# Designing a minibinder against a protoporphyrinogen oxidase

The target is a menaquinone-dependent protoporphyrinogen oxidase from Bacillota, an enzyme of heme synthesis.

Target sequence, possibly a single domain: MKTLIAYTTKYGSTEKCAKALSGKLKGKVDVYNLKTEKNIDMTQYDKVIIGGSIYMGRIQKEATKFCSENLDVLQDKKVGLFICGMQTGQQLETQLNSVFPQELLSKSIATEAFGGEFIFKKMNTIDRFISKKISKQTEDVSAILEENITKLAMAMNDL

Starting binder, 88 residues: MSALEKLRERFGNGERVELNSEELKDYEVTVRAIADEGIQELIIRMTHQGRTHEVIFEEKDLEELYRLVQQDAELFLERLTFLTFQLN

Predicted complex (target, then binder):
């Protein structure tokens, strides 16, 4: 039983979440960044988890491309989905139901939001200037939803 | 010319900013410069699907704001819009 975690990120917090998810999964797990890893051999995986960060209401294009290019193969696999971002409420619900192809959403074992974080010292100059101006918070913020990472892992471990 | 005057020249004053970014196509962005004696501010207003946010850049912010805008104005506005709507 081998699992692929295929993720993409804009800021790196999705990578942190993908690694945390990997540590909660049973069996062998490969964690691949879709921005750097191409031509993944899908035949070796029984389970595939796909995730990414939300940017301007959309998941990163490498994730959508991976979904569309592998849609047929993914029909025969156990699929989990996740997003990372700081949205809550109605906007989050909309994102959870729209940023992946409907064919995958309808068959996925679980689709979860993992939250995210702002790490001011890791931001580029533009983002740091903006974030300090618009945020009432002056310290790094971590709103990673560990319970939801565990929830997805448990759903996928249950086969 | 002050940073505020340069920014006003770059963006206009109260007019909708013309943007080529695909990421910003559904957003309305306006920039307004306020220069009263003793007060210099730049207000960037962003509207998307009926939600409006304003960010006020005070005199102390204007030199750095201009520097970042001068490097890439559309990237700056894209990042401002993204972060503003994400945190609010």
């Amino acid at each position: 039983m081998k699992t692929l975690i295929a993720y993409t990120t804009k800021y790196g917090s999705t990578e942190k979440c993908a690694k945390a998810l990997s540590g909660k999964l049973k069996g062998k797990v490969d964690v691949y960044n879709l921005k750097t890893e191409k031509n993944i051999d899908m035949t070796q995986y029984d389970k595939v988890i796909i995730g990414g960060s939300i940017y301007m209401g959309r998941i990163q294009k490498e994730a959508t491309k991976f979904c569309s290019e592998n849609l047929d193969v993914l029909q025969d696999k156990k699929v989990g989905l996740f997003i990372c971002g700081m949205q809550t409420g109605q906007q989050l619900e909309t994102q959870l139901n729209s940023v992946f192809p409907q064919e995958l959403l309808s068959k996925s074992i679980a689709t979860e939001a993992f939250g995210g974080e702002f790490i001011f010292k890791k931001m580029n100059t533009i983002d740091r200037f903006i974030s300090k101006k618009i945020s009432k918070q002056t310290e790094d913020v971590s709103a990673i939803l560990e319970e939801n990472i565990t929830k997805l892992a448990m759903a996928m471990n249950d086969l | 010319m002050s940073a505020l005057e340069k920014l006003r020249e770059r963006f206009g004053n109260g007019e909708r900013v013309e943007l080529n970014s695909e990421e910003l196509k559904d957003y309305e962005v306006t920039v307004r410069a306020i220069a009263d004696e003793g007060i210099q501010e730049l207000i960037i207003r962003m509207t998307h699907q009926g939600r409006t946010h304003e960010v006020i850049f005070e005199e102390k912010d204007l030199e750095e704001l201009y520097r970042l805008v001068q490097q890439d104005a559309e990237l700056f506005l894209e990042r401002l819009t993204f972060l503003t709507f994400q945190l609010n």

The site on the target includes a helical stretch from T125 to I134, nearby F118, and loops carrying K10, Y11, Y55, M56, R58 and Q87. Residues below belong to the binder unless marked as the target's.

Every structure and binding effect here is computed, not measured. Each mutant is built from the running best and compared with it.

## I56→T + L83→F + L87→F

What follows from a threonine in strand 3 and two phenylalanines in helix 4?

Result: The mutant is predicted to bind more tightly and becomes the running best. F83 keeps target D127 and I130 and trades target F118 for M123. F87 stays against target F118 while exchanging I134 for S135. T56 preserves a backbone hydrogen bond to target K133. The larger rings may fill this mostly nonpolar surface better, though no change is tested alone.

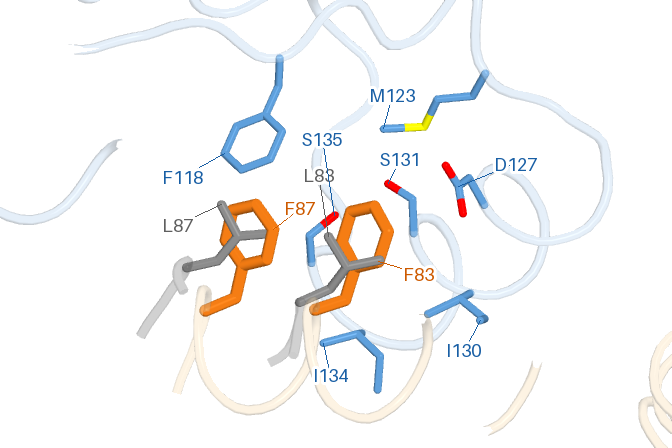
L83→F and L87→F near target F118, M123 and I130, with old side chains gray, new ones orange and target residues blue. These views use one predicted model apiece and draw its polar contacts as dashes; the text follows the consensus of the predictions, so the two can differ.

## E23→R + Y27→H + E78→K

What if two glutamates turn positive and a loop tyrosine becomes histidine?

Result: Predicted binding is weaker. R23 hydrogen-bonds to target Y55 but forfeits the glutamate's salt bridge to target K10. K78 loses the hold E78 had on target Y55, while H27 still touches target M56. Added positive charge probably suits a region bearing lysine and arginine poorly.

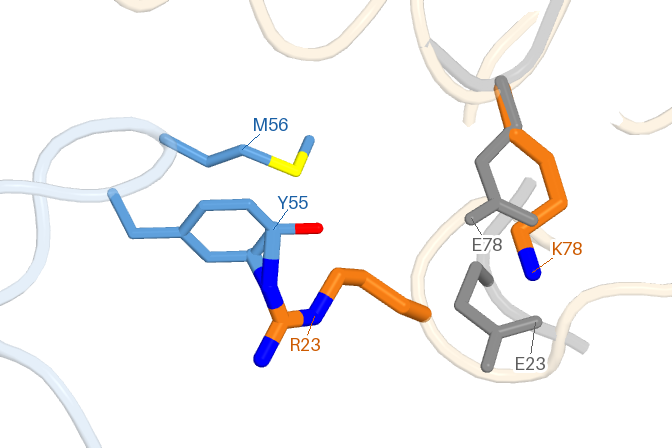
E23→R and E78→K with target Y55 and M56, the old binder overlaid on the new pose.

## R79→Q + F87→Y

How does helix 4 fare with a neutral amide and an added hydroxyl?

Result: This mutant is predicted to bind more weakly. Q79 hydrogen-bonds to target Y11, Y55 and D127, but cannot form the arginine's salt bridge to D127. Y87 keeps target F118 and loses S135. Hydrogen bonds may not make up for the charge pair.

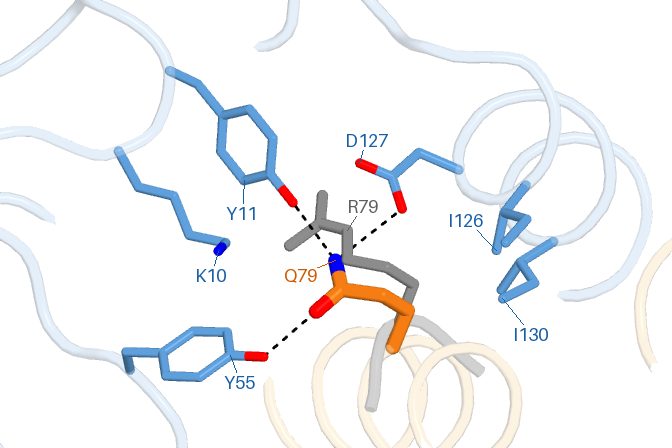
R79→Q among target Y11, Y55, I126 and D127.

## F57→L + F82→L + F87→L

Can leucine stand in for three phenylalanines?

Result: Binding is predicted to be far weaker. The pose shifts, L82 retains target M56 but loses Y55 and F118, and L87 has no lasting contact. In strand 3, L57 keeps target F129 and swaps K133 for I134. Shrinking all three together plausibly loosens the fit.

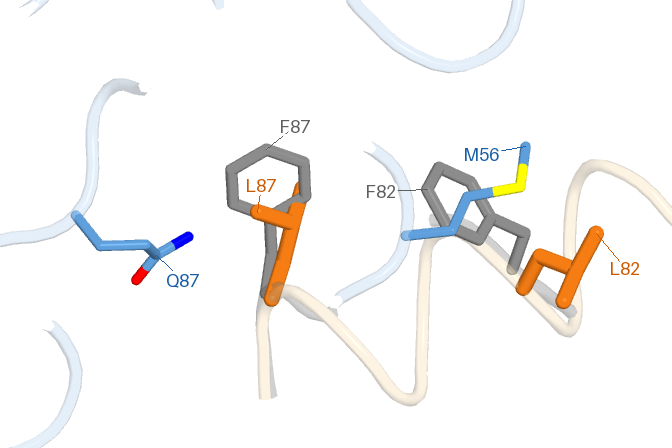
F82→L and F87→L with target M56 and Q87, the old binder overlaid on the new pose.

## L24→F + L68→K + F87→Y

What do a ring in helix 2, a lysine in helix 3 and a tyrosine in helix 4 do?

Result: The model predicts much weaker binding. F24 meets target M56 more fully, and Y87 lies against target F118 and I134. K68 keeps the leucine's neighbours, target T125, I126 and F129, so one possible cost is a charge on a largely hydrophobic patch.

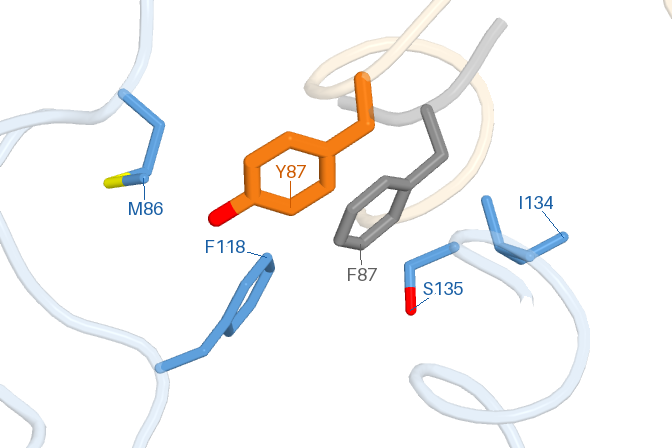
F87→Y near target F118, I134 and S135.

## L24→R + F83→L

What happens with arginine at 24 and leucine restored at 83?

Result: The pair is predicted to bind far more weakly. R24 hydrogen-bonds to target Y55, but E23 loses its contact there and the salt bridge from D26 to target R58 disappears. L83 keeps target D127 and I130 yet no longer reaches M123, suggesting that the ring's reach is useful.

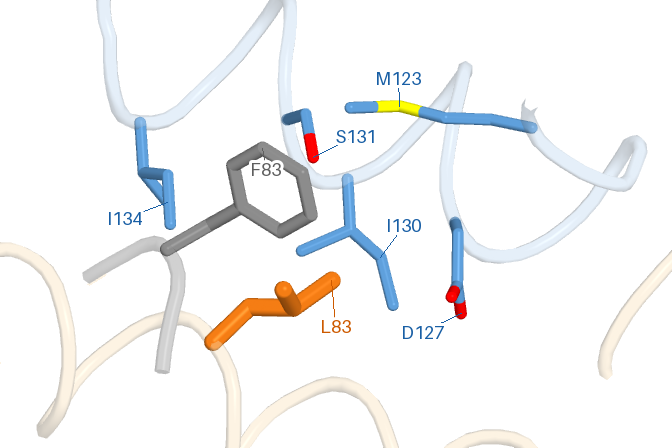
F83→L near target M123, D127 and I130.

## L24→V + Y27→S + R79→T

How do three smaller side chains fare?

Result: Weaker binding is predicted. V24 only grazes target M56, as leucine did, and S27 gives up most of the tyrosine's contact with it. T79 rests against target I126, D127 and I130, but lacks the salt bridge and the hydrogen bond to target Y55. Both sets of losses may contribute.

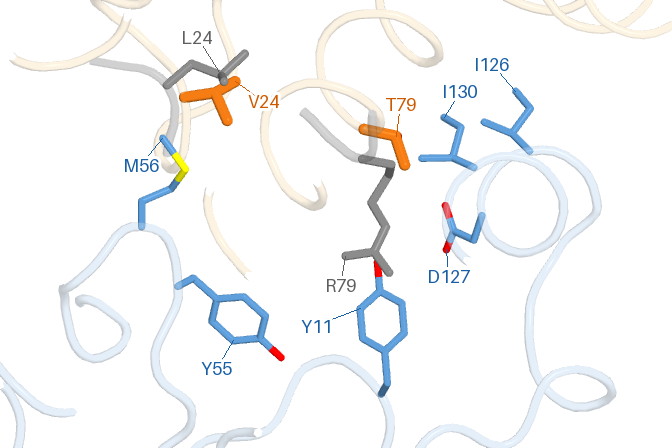
R79→T and L24→V with target Y55, M56, I126 and D127.

## E23→I + Y27→A + F57→M

What if an acid and two aromatics give way to nonpolar side chains without rings?

Result: Predicted binding weakens sharply. I23 touches target Y55 and M56 but cannot pair with K10, and A27 falls short of target M56. M57 keeps target F129 and K133, so the visible losses are at 23 and 27.

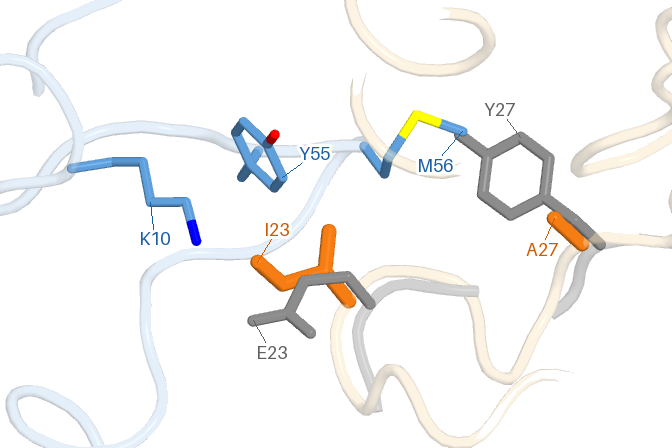
E23→I and Y27→A near target K10, Y55 and M56.

## E23→Q + F82→Q

Does glutamine suit positions 23 and 82?

Result: The mutant is expected to bind much more weakly. Q23 loses target K10 and Y55 and only brushes M56. Q82 stays beside target Y55 and M56 but leaves F118, while E78 loses its hydrogen bond to target Y55. The amides seem to offer little in return.

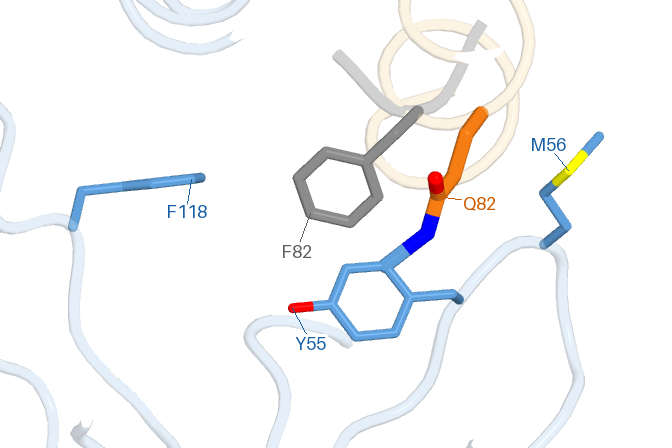
F82→Q with target Y55, M56 and F118.

## E23→H + L24→H + F82→I

What comes of two histidines in helix 2 and an isoleucine in helix 4?

Result: Again, predicted binding is far weaker. H23 makes no steady contact, although H24 settles against target M56. Like glutamine, I82 keeps target Y55 and M56 without F118. The lost salt bridges, from 23 to target K10 and from D26 to target R58, may add to the cost.

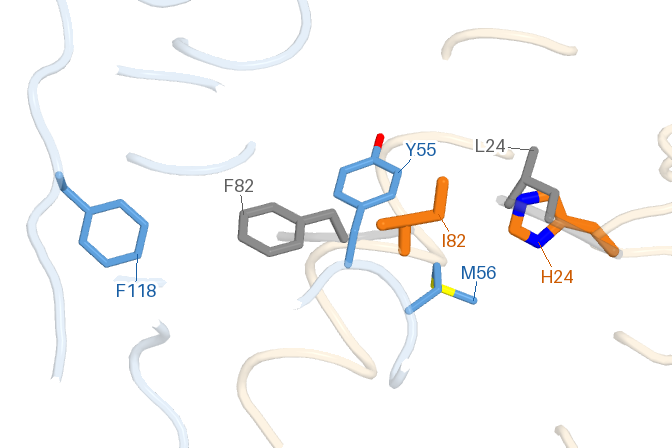
F82→I and L24→H with target Y55, M56 and F118.

## R16→Y + Y27→F + F83→L

How do two loop changes combine with leucine at 83?

Result: The combination is predicted to bind much more weakly. Neither residue at 16 engages the target, and F27 maintains contact with target M56. L83 exchanges target M123 for F118, and E78 parts from target Y55. Both mutants restoring L83 lose M123, which supports phenylalanine without isolating it.

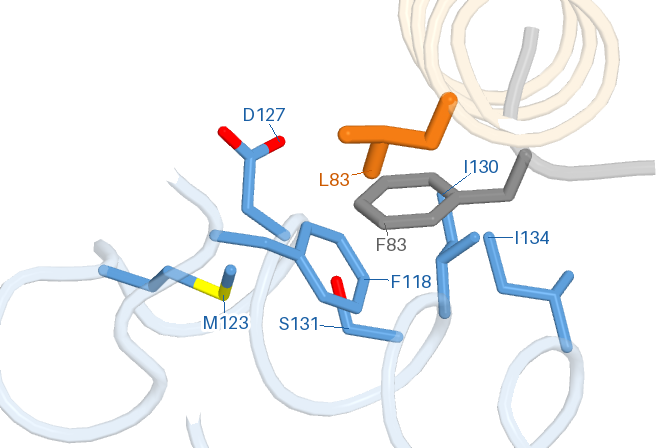
F83→L near target F118, M123 and I130.

## L24→Q + E78→D + F87→I

What do an amide, a shorter acid and a branched side chain bring?

Result: A large drop in binding strength is predicted. Q24 contacts target M56, and D78 preserves the hydrogen bond to target Y55. I87 keeps target F118 but loses S135, and F82 slips off target M56. These modest shifts do not readily explain so large a drop.

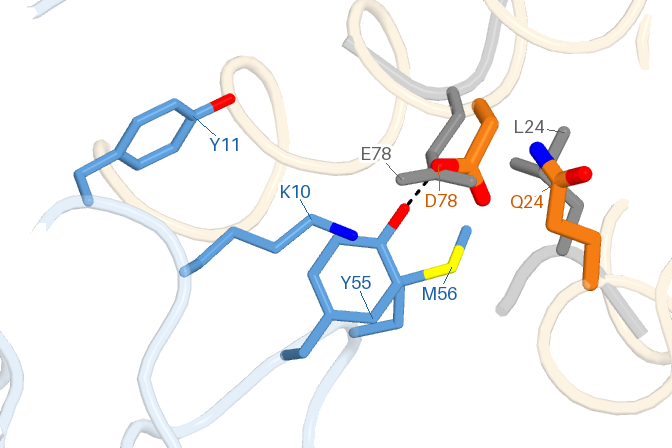
E78→D and L24→Q near target K10, Y55 and M56.

## E78→K + Q86→R + F87→L

How does helix 4 respond to two positive charges and a leucine?

Result: It is predicted to bind far more weakly. K78 again abandons target Y55. R86 hydrogen-bonds to target Q87 through the backbone but loses target F118. L87 touches target M86, F118 and I134, so the new charges may matter more than missing nonpolar contact.

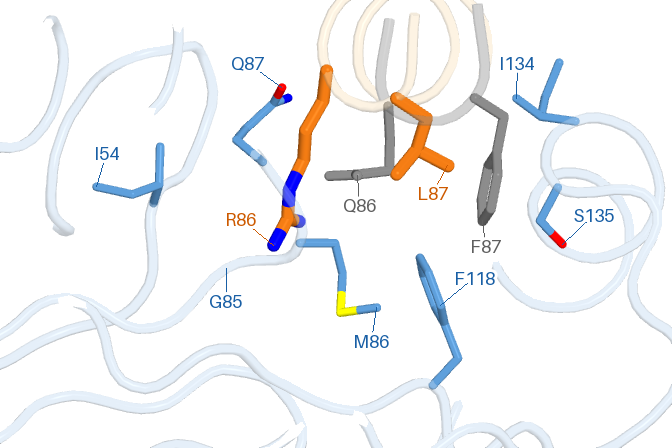
F87→L and Q86→R near target M86, Q87 and F118.

## F82→D + F87→M

What if two phenylalanines become aspartate and methionine?

Result: Tighter binding is predicted, and this mutant becomes the running best. D82 gives up target F118 but stays beside Y55 and M56, adding a hydrogen bond to the M56 backbone that leucine, glutamine and isoleucine did not make. Y27 now bonds to that backbone too, although R79 loses its hydrogen bond to target Y55. Flexible M87 lies against target F118 and I134. Polar anchoring of the loop may outweigh the lost ring, but either change could drive the gain.

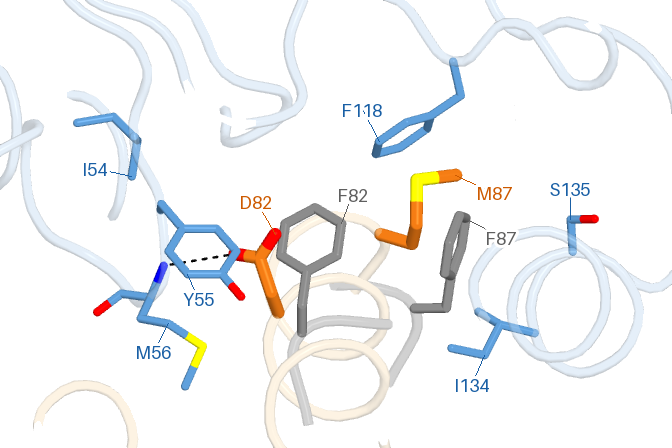
F82→D and F87→M with target Y55, M56, F118 and I134.

## L19→A + I39→E + H53→F

What is the effect of changing a loop and strands 2 and 3?

Result: The mutant is predicted to bind more tightly and takes over as the running best. None of these positions steadily touches the target, before or after, though E23 gains contact with target M56. The contacts leave the gain unexplained; an effect on the binder's own fold is possible.

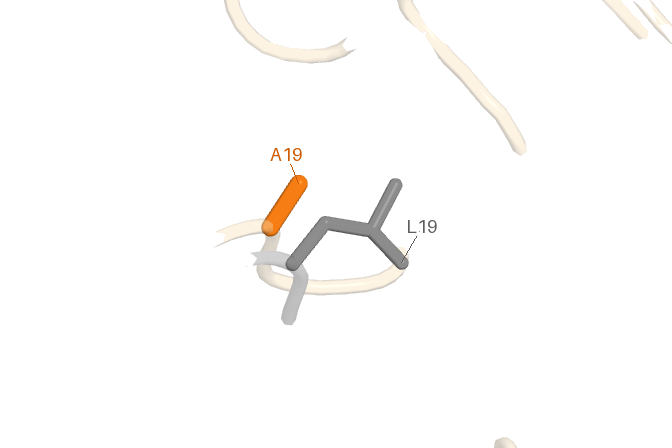
L19→A, with no target residue close enough to be drawn.

## R79→H + T81→M

Do histidine and methionine suit the middle of helix 4?

Result: The prediction is weaker binding. H79 escapes the arginine's nearness to positive target K10, but loses target Y55 and has a hydrogen bond in place of the salt bridge to D127. M81 touches target M56 as threonine did, while M87 loses target I134. Every replacement of R79 sacrifices that salt bridge, a plausible shared cost.

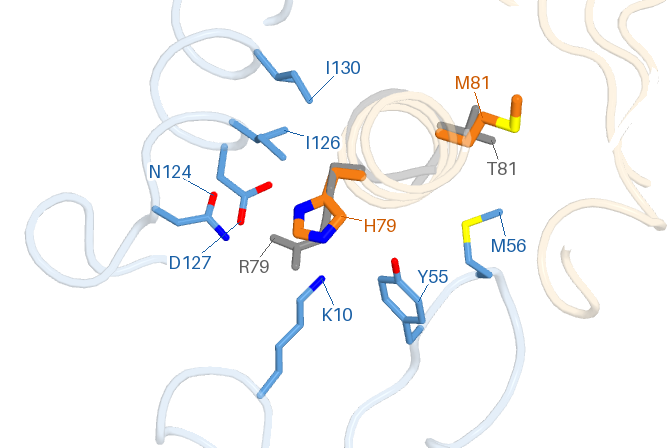
R79→H and T81→M near target Y55, M56, I126 and D127.

## What this target wants from a binder

The best design overall carries L19→A + I39→E + H53→F + I56→T + F82→D + L83→F + L87→M. It is predicted to bind far more tightly than the start, with a confidently modelled interface.

Final sequence: MSALEKLRERFGNGERVEANSEELKDYEVTVRAIADEGEQELIIRMTHQGRTFEVTFEEKDLEELYRLVQQDAELFLERLTDFTFQMN

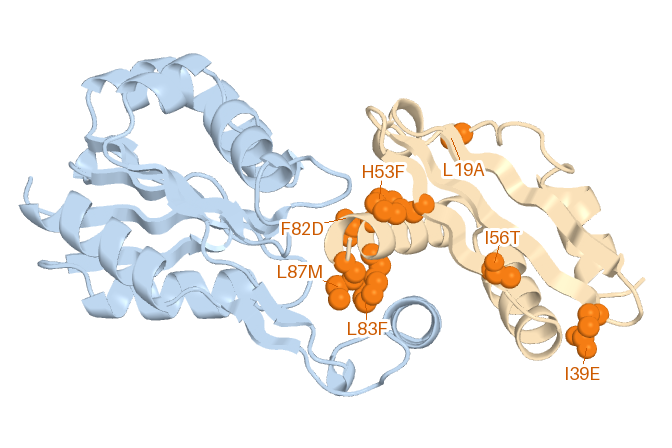
The whole final complex, with the target pale blue, the binder pale orange and side chains that differ from the start as orange spheres.

The predictions favor hydrophobic cover for target I126, F129 and I130, supplied by F57, L65, L68, L75, F76 and L80. They also favor phenylalanine at 83, reaching target M123, and methionine at 87, against target F118 and I134.

Around the target's Y55 and M56 loop, they favor hydrogen-bonding side chains: Y27, E78 and D82. Salt bridges join R79 to target D127, D26 to target R58 and D61 to target K133, and E23 appears worth keeping.

The predictions disfavor positive charge at 23, 24, 68, 78 or 86, small residues at 27, replacing R79, leucine at 83, and leucine, isoleucine or tyrosine at 87. Because every mutant combines changes, each preference remains an inference.